The binder covers a patch of holo-ACP synthase from Neisseriaceae where a β-strand runs between helices, presenting backbone groups for hydrogen bonding among hydrophobic and charged side chains. The binder is a 117-residue nanobody (VHH). All structures and binding effects described here are computed predictions, and none has been measured in an experiment.

The target sequence is: MIYGIGTDLVRIDRIAKMCKSYGGNAVAKKILSRVEALEWPSATNPVTFLAKRFAAKEAFAKAVHTGLRSPVTLRHIGIGHNALGRPEFILEKPLAQWIEEKNIGSIHLSLSDEDNHIIAFVVAEYAK

The starting nanobody sequence is: EVQLVESGGGLVQPGGSLRLSCVGSGRLDSSYTNGWYRQAPGQEPEFLARIDTGGNTNYADSVKGRFTISRDLAKSTVYLQMDYLKPEDTAVYYCNAIYYRLRYVAWGQGTQVTVSS

Folding the sequences together gives this model.
Amino acid sequence: MIYGIGTDLVRIDRIAKMCKSYGGNAVAKKILSRVEALEWPSATNPVTFLAKRFAAKEAFAKAVHTGLRSPVTLRHIGIGHNALGRPEFILEKPLAQWIEEKNIGSIHLSLSDEDNHIIAFVVAEYAK
Amino acid sequence: EVQLVESGGGLVQPGGSLRLSCVGSGRLDSSYTNGWYRQAPGQEPEFLARIDTGGNTNYADSVKGRFTISRDLAKSTVYLQMDYLKPEDTAVYYCNAIYYRLRYVAWGQGTQVTVSS
């Protein structure tokens, strides 16, 4: 059963402008979880790396009905990839505990990009 | 919930060796990835080594050939063997575990390693 759905559309040049104004590392520090920060120095396309994660985290926050409010924060929502290269959420402990308390089960992520835009789509299910 | 505790840090002379341990406890998924990371004062965190669910290892270039990650699944323990230590290896060393089925990451509190004459 669906707990919630979230979608977010992010312009890549918006992230590019932030990186130009504040520095890429400063923007990364604001957007990325601890797990993602370790991947960040080796990102092939740094601006797109940040934009995809920002879009995914906004969509997550909408899917769980809170927006970005503690414990649903940019720092607590991480994105990793499974063996097949598919993006998956990896949550910090405070958020993982909150998800369990809300009776939320599986949380699915799909990303697509074209030209200057990234769309993230998140589906959260109730726990079985 | 999973708890991770690092141990085995300390003071060592250049060229020496240390073996770090990271013991996990609590509710554990059978499928997880372990990693070792370090952070020196005023520096960004640095990836060192990872062992995935299938036992495949990956190392940062800065430590390849000197550091070895291994794991004892029966003891829920991951190890980092550090050989030929240099002063620039001085840092706080952290372990983590990524539990894909549980969709979260657990971090240890860190253990200090100091390489000095």

Residues are numbered sequentially along each chain, without an antibody numbering scheme. In the starting model, the nanobody's CDR3 loop lies along the target strand from Glu88 to Leu91. From the binder's framework, Tyr37 rests on target Leu38, while Trp107 lies against target Arg34, Val35 and Leu38 and hydrogen-bonds to Glu92. Binder Glu1 and Arg27 form salt bridges with target Lys93 and Glu100, respectively. Each variant is made from, and compared with, the best design so far, called the parent sequence.

Binder Ile98, in CDR3, packs against Ile90 on the target strand. Does the I98M variant move predicted binding up, down, or leave it flat?

Down. The model cannot place this variant confidently, so no new contacts can be described. Methionine is hydrophobic too, but it is longer, unbranched and more flexible, and may sit less snugly against target Ile90. The parent sequence keeps Ile98.

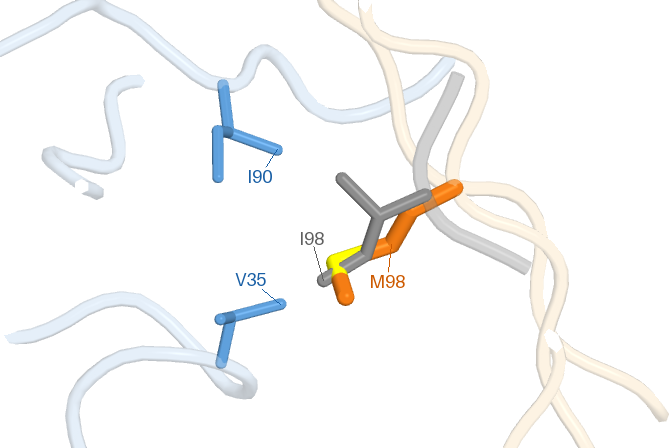
The I98M substitution near target Val35 and Ile90, with the old side chain in gray, the new one in orange and target residues in blue. Each close-up shows one of several predicted models, with close polar atoms joined by dashes; the discussion ignores those that don't recur across predictions.

The I98V substitution shortens the same binder isoleucine, the partner of target Ile90, by one carbon. What is your best estimate: does it strengthen, weaken or preserve binding?

It weakens binding, by the computed estimate, and again no reliable complex emerges. Valine keeps the branched shape, so one possibility is that this particular parent sequence has too little margin to absorb even a small loss of packing. Ile98 stays.

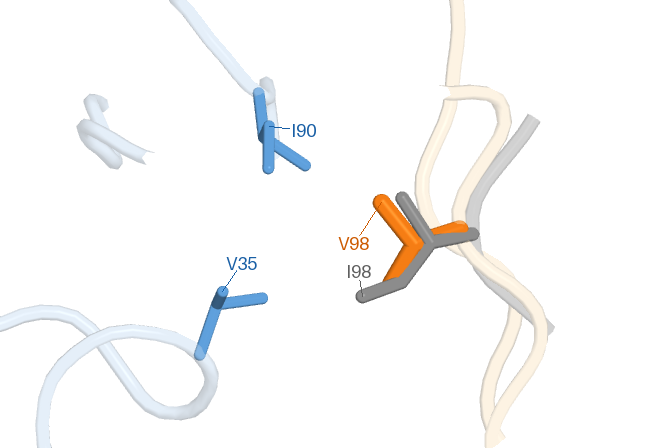
The I98V substitution, shown with target Val35 and Ile90.

Binder Tyr104, further along CDR3, rests on target Leu91 and Ala96. Is Y104L predicted to be deleterious to binding?

No; it is predicted to be highly advantageous. Leu104 lies against target Lys93 instead, and binder Arg103 loses its salt bridge to target Glu88. Lysine has a long hydrocarbon stem below its charged tip, which plausibly makes a good surface for leucine. Even so, the contacts alone do not explain so large a gain. Y104L enters the parent sequence.

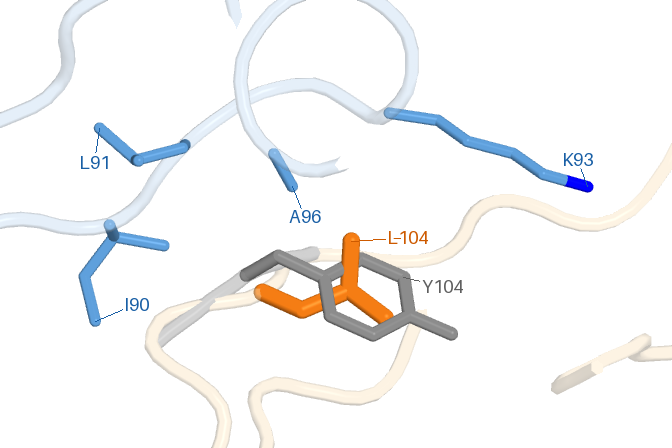
The Y104L substitution, shown with target Ile90, Leu91, Lys93 and Ala96.

L104N replaces the binder leucine that leans on target Lys93 with an amide of similar size. Determine whether this variant retains, exceeds, or falls short of the parent sequence's predicted binding.

It falls far short, and the model finds no convincing placement for it. Since the size changes little, the likely cause is the loss of nonpolar surface against the lysine stem. Leu104 is kept.

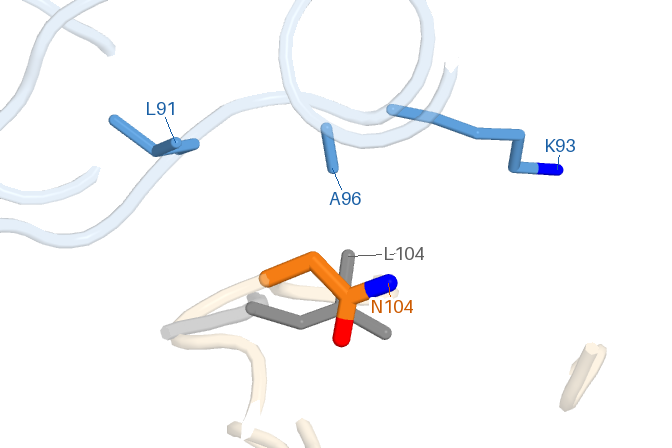
The L104N substitution, shown with target Leu91, Lys93 and Ala96.

L104E puts a negative charge in place of binder Leu104, which packs on the positively charged target Lys93. Is this variant predicted to bind worse than the parent sequence?

Yes, much worse, with no dependable bound structure. A salt bridge is possible in principle, but exposed ion pairs often gain little because water already solvates both partners well. Any such gain probably fails to repay the lost hydrophobic packing, and the substitution is dropped.

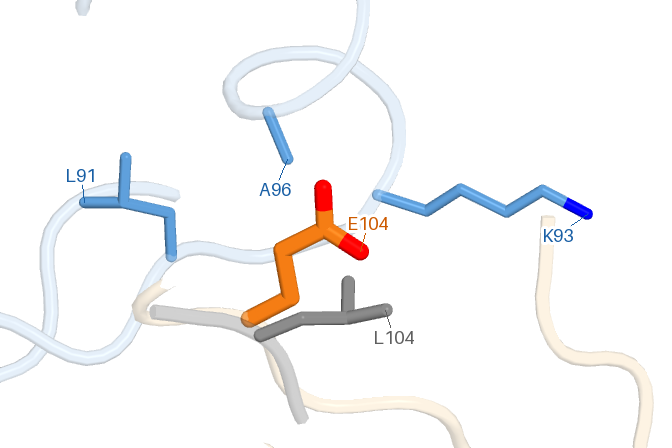
The L104E substitution, shown with target Leu91, Lys93 and Ala96.

Binder Val105, in CDR3, nestles among target Val35, Ile90 and Glu92, and its backbone hydrogen-bonds to that of target Leu91. Describe the change in predicted affinity resulting from V105L.

Predicted affinity falls sharply, and the variant's position on the target becomes uncertain. Leucine is larger and may overfill the space. It also lacks valine's branch at the β-carbon, a feature that favors the extended backbone used in strand pairing. Val105 remains.

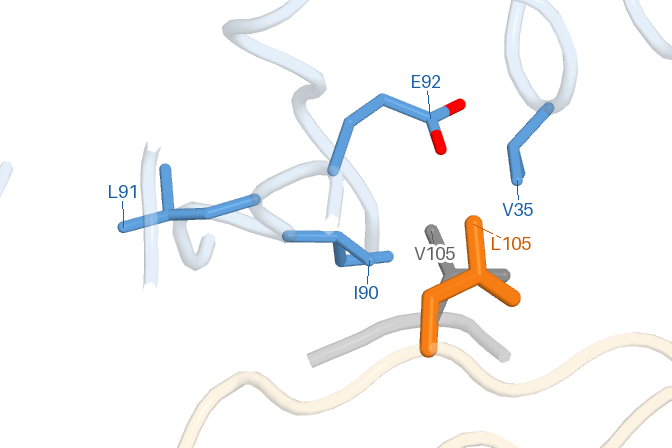
The V105L substitution, shown with target Val35, Ile90, Leu91 and Glu92.

L104D swaps binder Leu104, the neighbor of target Lys93, for a short acidic side chain. Is predicted binding up, down, or flat?

Down, by a wide margin, and the modelled complex is too uncertain to read contacts from. Asparagine, glutamate and aspartate now give the same result, which suggests that the position needs a substantial nonpolar surface more than a partner for the lysine's charge. Leucine stays.

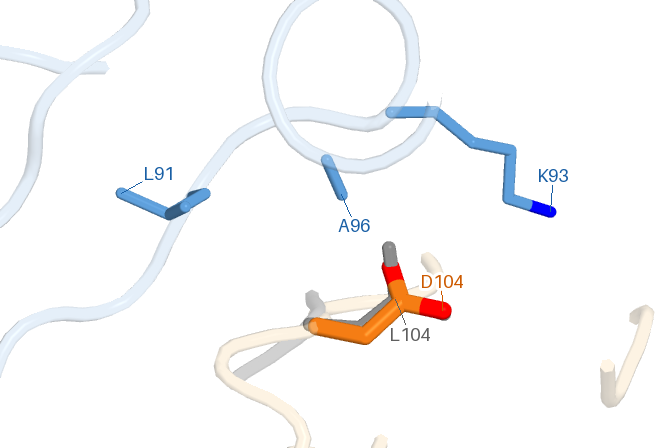
The L104D substitution, shown with target Leu91, Lys93 and Ala96.

I98Y places an aromatic ring with a hydroxyl group where binder Ile98 meets target Ile90. Would you estimate that it strengthens, weakens or preserves binding?

It weakens binding greatly, by the model's estimate, and leaves no trustworthy pose. The rigid ring may be too bulky for the space beside target Ile90, or the hydroxyl may lack a partner. The variant is set aside.

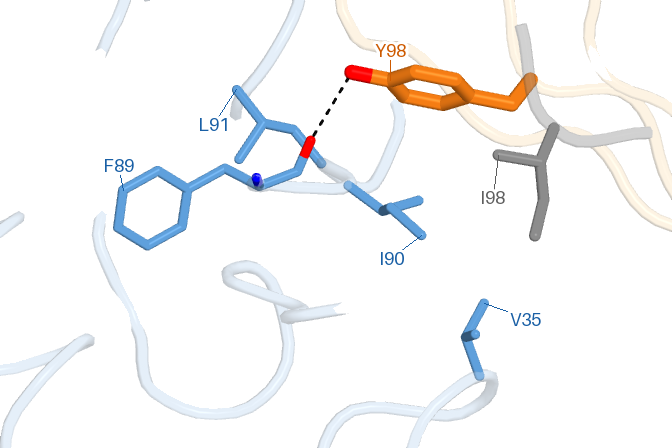
The I98Y substitution, shown with target Val35, Phe89, Ile90 and Leu91.

I98F brings a ring without the hydroxyl to the same contact between binder Ile98 and target Ile90. Is it expected to be deleterious to binding?

Yes, it is predicted to be strongly deleterious, and the model again settles on no clear complex. Because phenylalanine fares like tyrosine, bulk and shape are a likelier explanation than the hydroxyl. The parent sequence is unchanged.

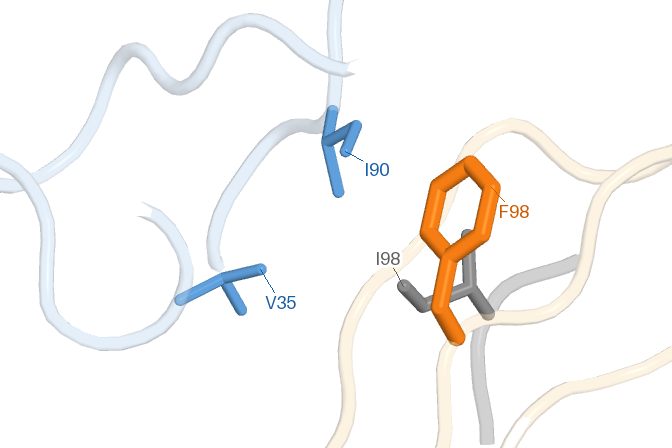
The I98F substitution, shown with target Val35 and Ile90.

In the parent sequence, CDR3 residue Arg103 pairs backbone to backbone with target Leu91, hydrogen-bonds to the backbone of target Gly105 and lies against target Ile107. Determine whether the R103Q variant retains, exceeds, or falls short of the parent's predicted binding.

It exceeds it. Gln103 keeps the pairing with target Leu91 and now hydrogen-bonds to the backbone of target Ile107. Arginine no longer has its salt bridge in this parent, so a shorter, uncharged side chain may be easier to accommodate beside these hydrophobic residues. R103Q is carried forward with Y104L.

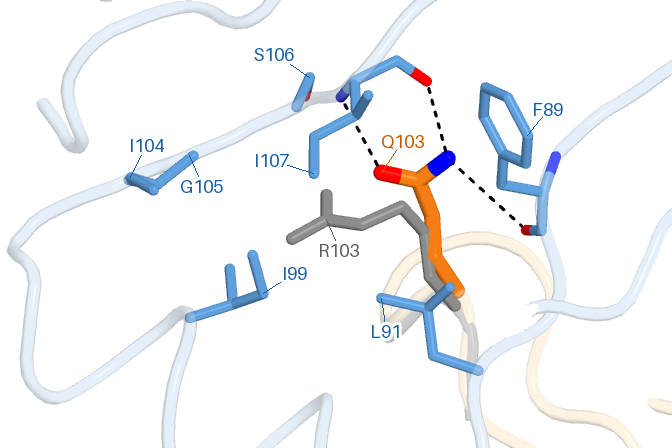
The R103Q substitution, shown with target Phe89, Leu91, Gly105, Ser106 and Ile107.

Binder Gln103 hydrogen-bonds to the backbones of target Leu91 and Ile107, and Q103M exchanges its amide for a thioether. Is this variant predicted to bind worse than the parent sequence?

No, the prediction is about equivalent. Met103 keeps the backbone pairing with target Leu91, gives up the hydrogen bond to Ile107 and packs against both residues. Packing seems to compensate for the lost bond, so what counts here may be an uncharged side chain of about this length. Without a gain, Gln103 stays.

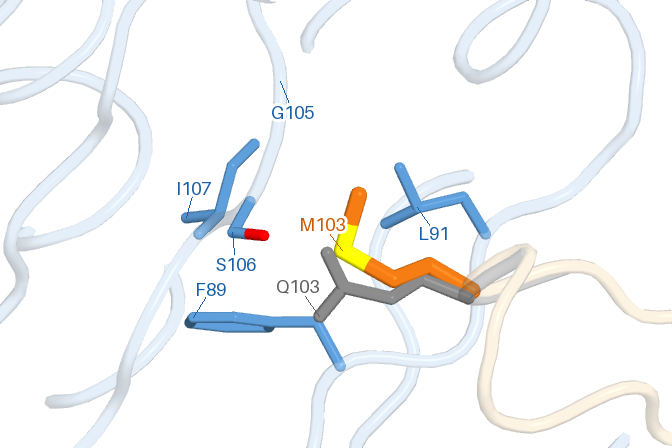
The Q103M substitution, shown with target Phe89, Leu91, Gly105, Ser106 and Ile107.

Binder Tyr100, also in CDR3, rests against target Ile90 in the parent sequence. How does predicted affinity change with Y100I?

Predicted affinity falls. Ile100 loses the contact with target Ile90 and only grazes Glu88. It probably lacks the ring's reach, and its hydrocarbon side chain has no polar group to offer the glutamate. Tyr100 is retained.

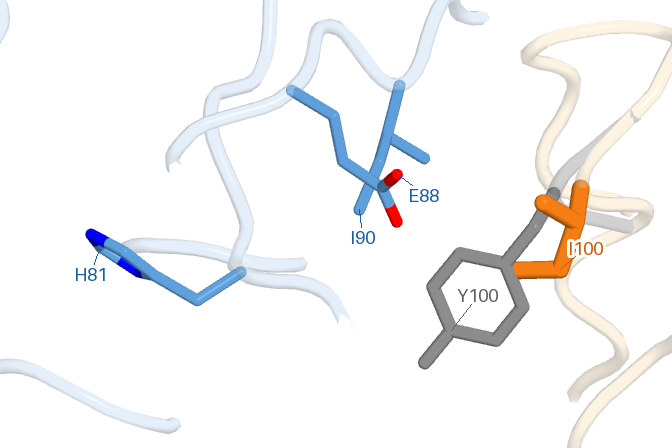
The Y100I substitution, shown with target His81, Glu88 and Ile90.

Y100H replaces binder Tyr100, still lying on target Ile90, with a smaller ring that contains nitrogen. Does predicted binding go up, go down, or stay flat?

Up. His100 packs against target Glu88 and hydrogen-bonds to it. Like isoleucine, it gives up the Ile90 contact, but its ring can donate a hydrogen bond to a carboxylate, which likely accounts for the difference. Y100H joins the parent sequence.

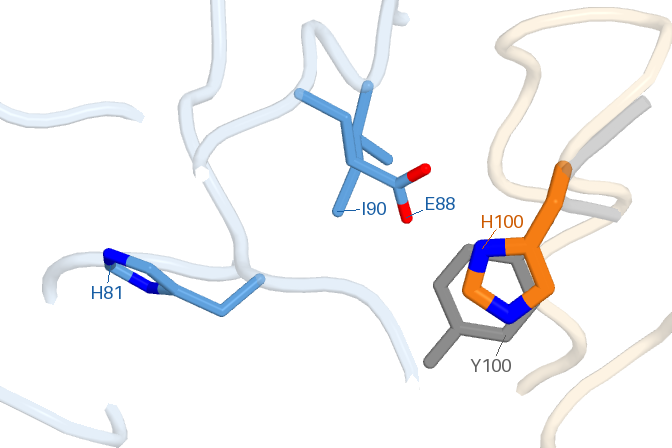
The Y100H substitution, shown with target His81, Glu88 and Ile90.

L104Y restores the original tyrosine in place of binder Leu104, which packs on target Lys93, in a parent that now carries Y100H+R103Q. By your best estimate, does it strengthen, weaken or preserve binding?

It preserves binding, by the computed estimate. Tyr104 lies against target Lys93 and Ala96, while a backbone hydrogen bond from binder Val2 to Lys93 disappears. Leucine's earlier large advantage therefore depends on the surrounding sequence. With the other substitutions present, either side chain appears to supply enough nonpolar surface for the lysine. Leu104 is kept.

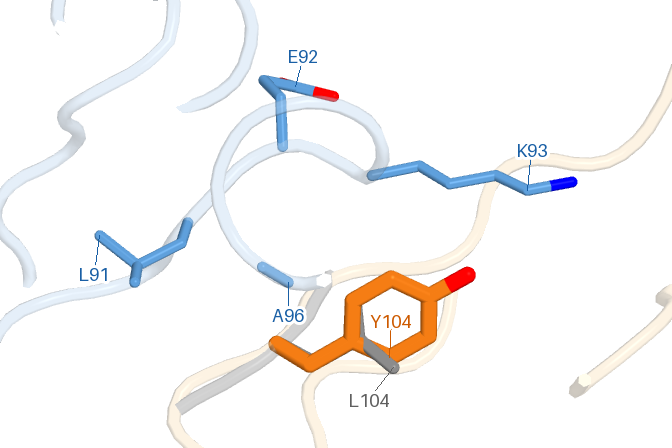
The L104Y substitution, shown with target Leu91, Glu92, Lys93 and Ala96.

Binder Ile98 still contacts target Ile90, and I98V is now made in the parent carrying Y100H+R103Q+Y104L. Is it predicted to be deleterious to binding here?

No, it is predicted to be neutral, and Val98 keeps the contact with target Ile90. The same substitution was unfavorable in the starting sequence. A loop that is better anchored elsewhere can plausibly spare one carbon, although these comparisons do not show which substitution provides the tolerance. Ile98 stays.

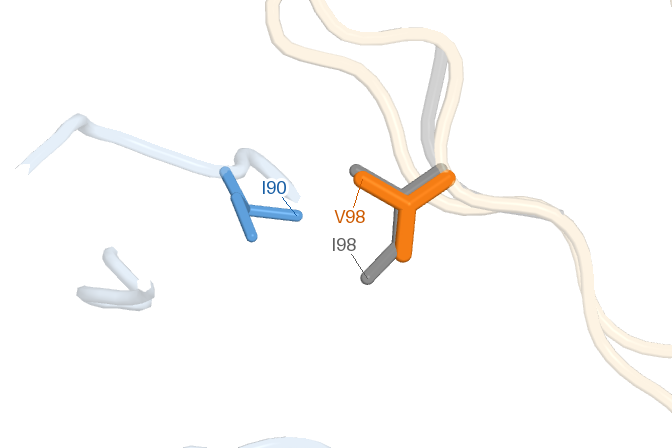
The I98V substitution, shown with target Ile90.

V105T turns a methyl group into a hydroxyl on binder Val105, which sits among target Val35, Ile90 and Glu92 and pairs with the backbone of Leu91. Does this variant retain, exceed, or fall short of the parent sequence's predicted binding?

It falls short. Thr105 keeps the same neighbors and the backbone pairing, so no lost contact explains the decline. The likely cost is placing a hydroxyl against hydrophobic side chains without a new hydrogen bond in return. Together with the leucine result, this suggests that both valine's shape and its nonpolar character matter. Val105 remains.

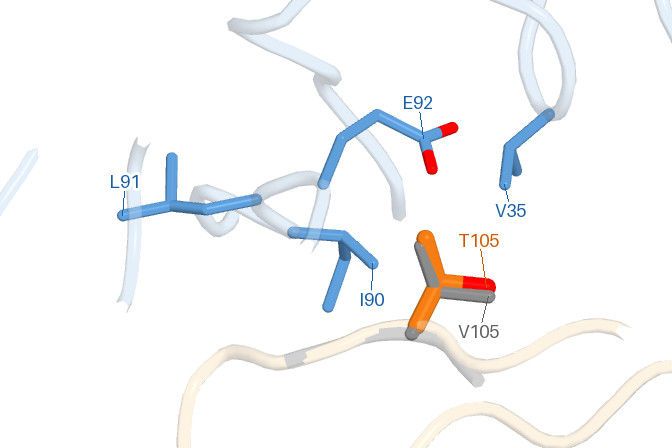
The V105T substitution, shown with target Val35, Ile90, Leu91 and Glu92.

The best design overall carries Y100H+R103Q+Y104L. It is predicted to bind far better than the starting nanobody, and its interface is modelled with confidence.

Its sequence is: EVQLVESGGGLVQPGGSLRLSCVGSGRLDSSYTNGWYRQAPGQEPEFLARIDTGGNTNYADSVKGRFTISRDLAKSTVYLQMDYLKPEDTAVYYCNAIYHRLQLVAWGQGTQVTVSS

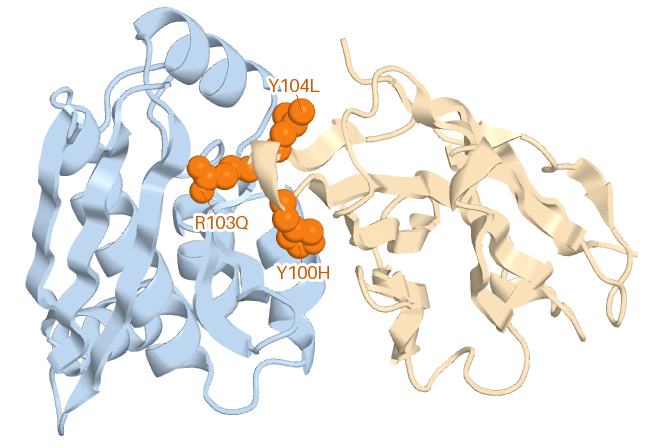
The whole final complex, with the target in pale blue, the binder in pale orange and the side chains that differ from the start as orange spheres.

For this target, the predictions favor a CDR3 that pairs with the backbone of target Leu91 through binder positions 103 and 105, with compact hydrophobic side chains around target Ile90. Binder position 105 does best with valine, and position 98 with isoleucine, though valine serves there in the improved sequence. Position 104 needs nonpolar surface against target Lys93, from leucine or, in the improved sequence, tyrosine. Position 103 favors uncharged glutamine or methionine beside target Ile107, and position 100 favors histidine as a hydrogen-bond partner for target Glu88. Framework Tyr37 and Trp107 cover the target helix around Leu38 in both the starting and final models, but no variant tests them.

The predictions argue against methionine or aromatic rings at binder position 98, isoleucine at 100, and leucine or threonine at 105. They also argue against asparagine or an acid at 104, despite the positive charge on the target lysine beside it.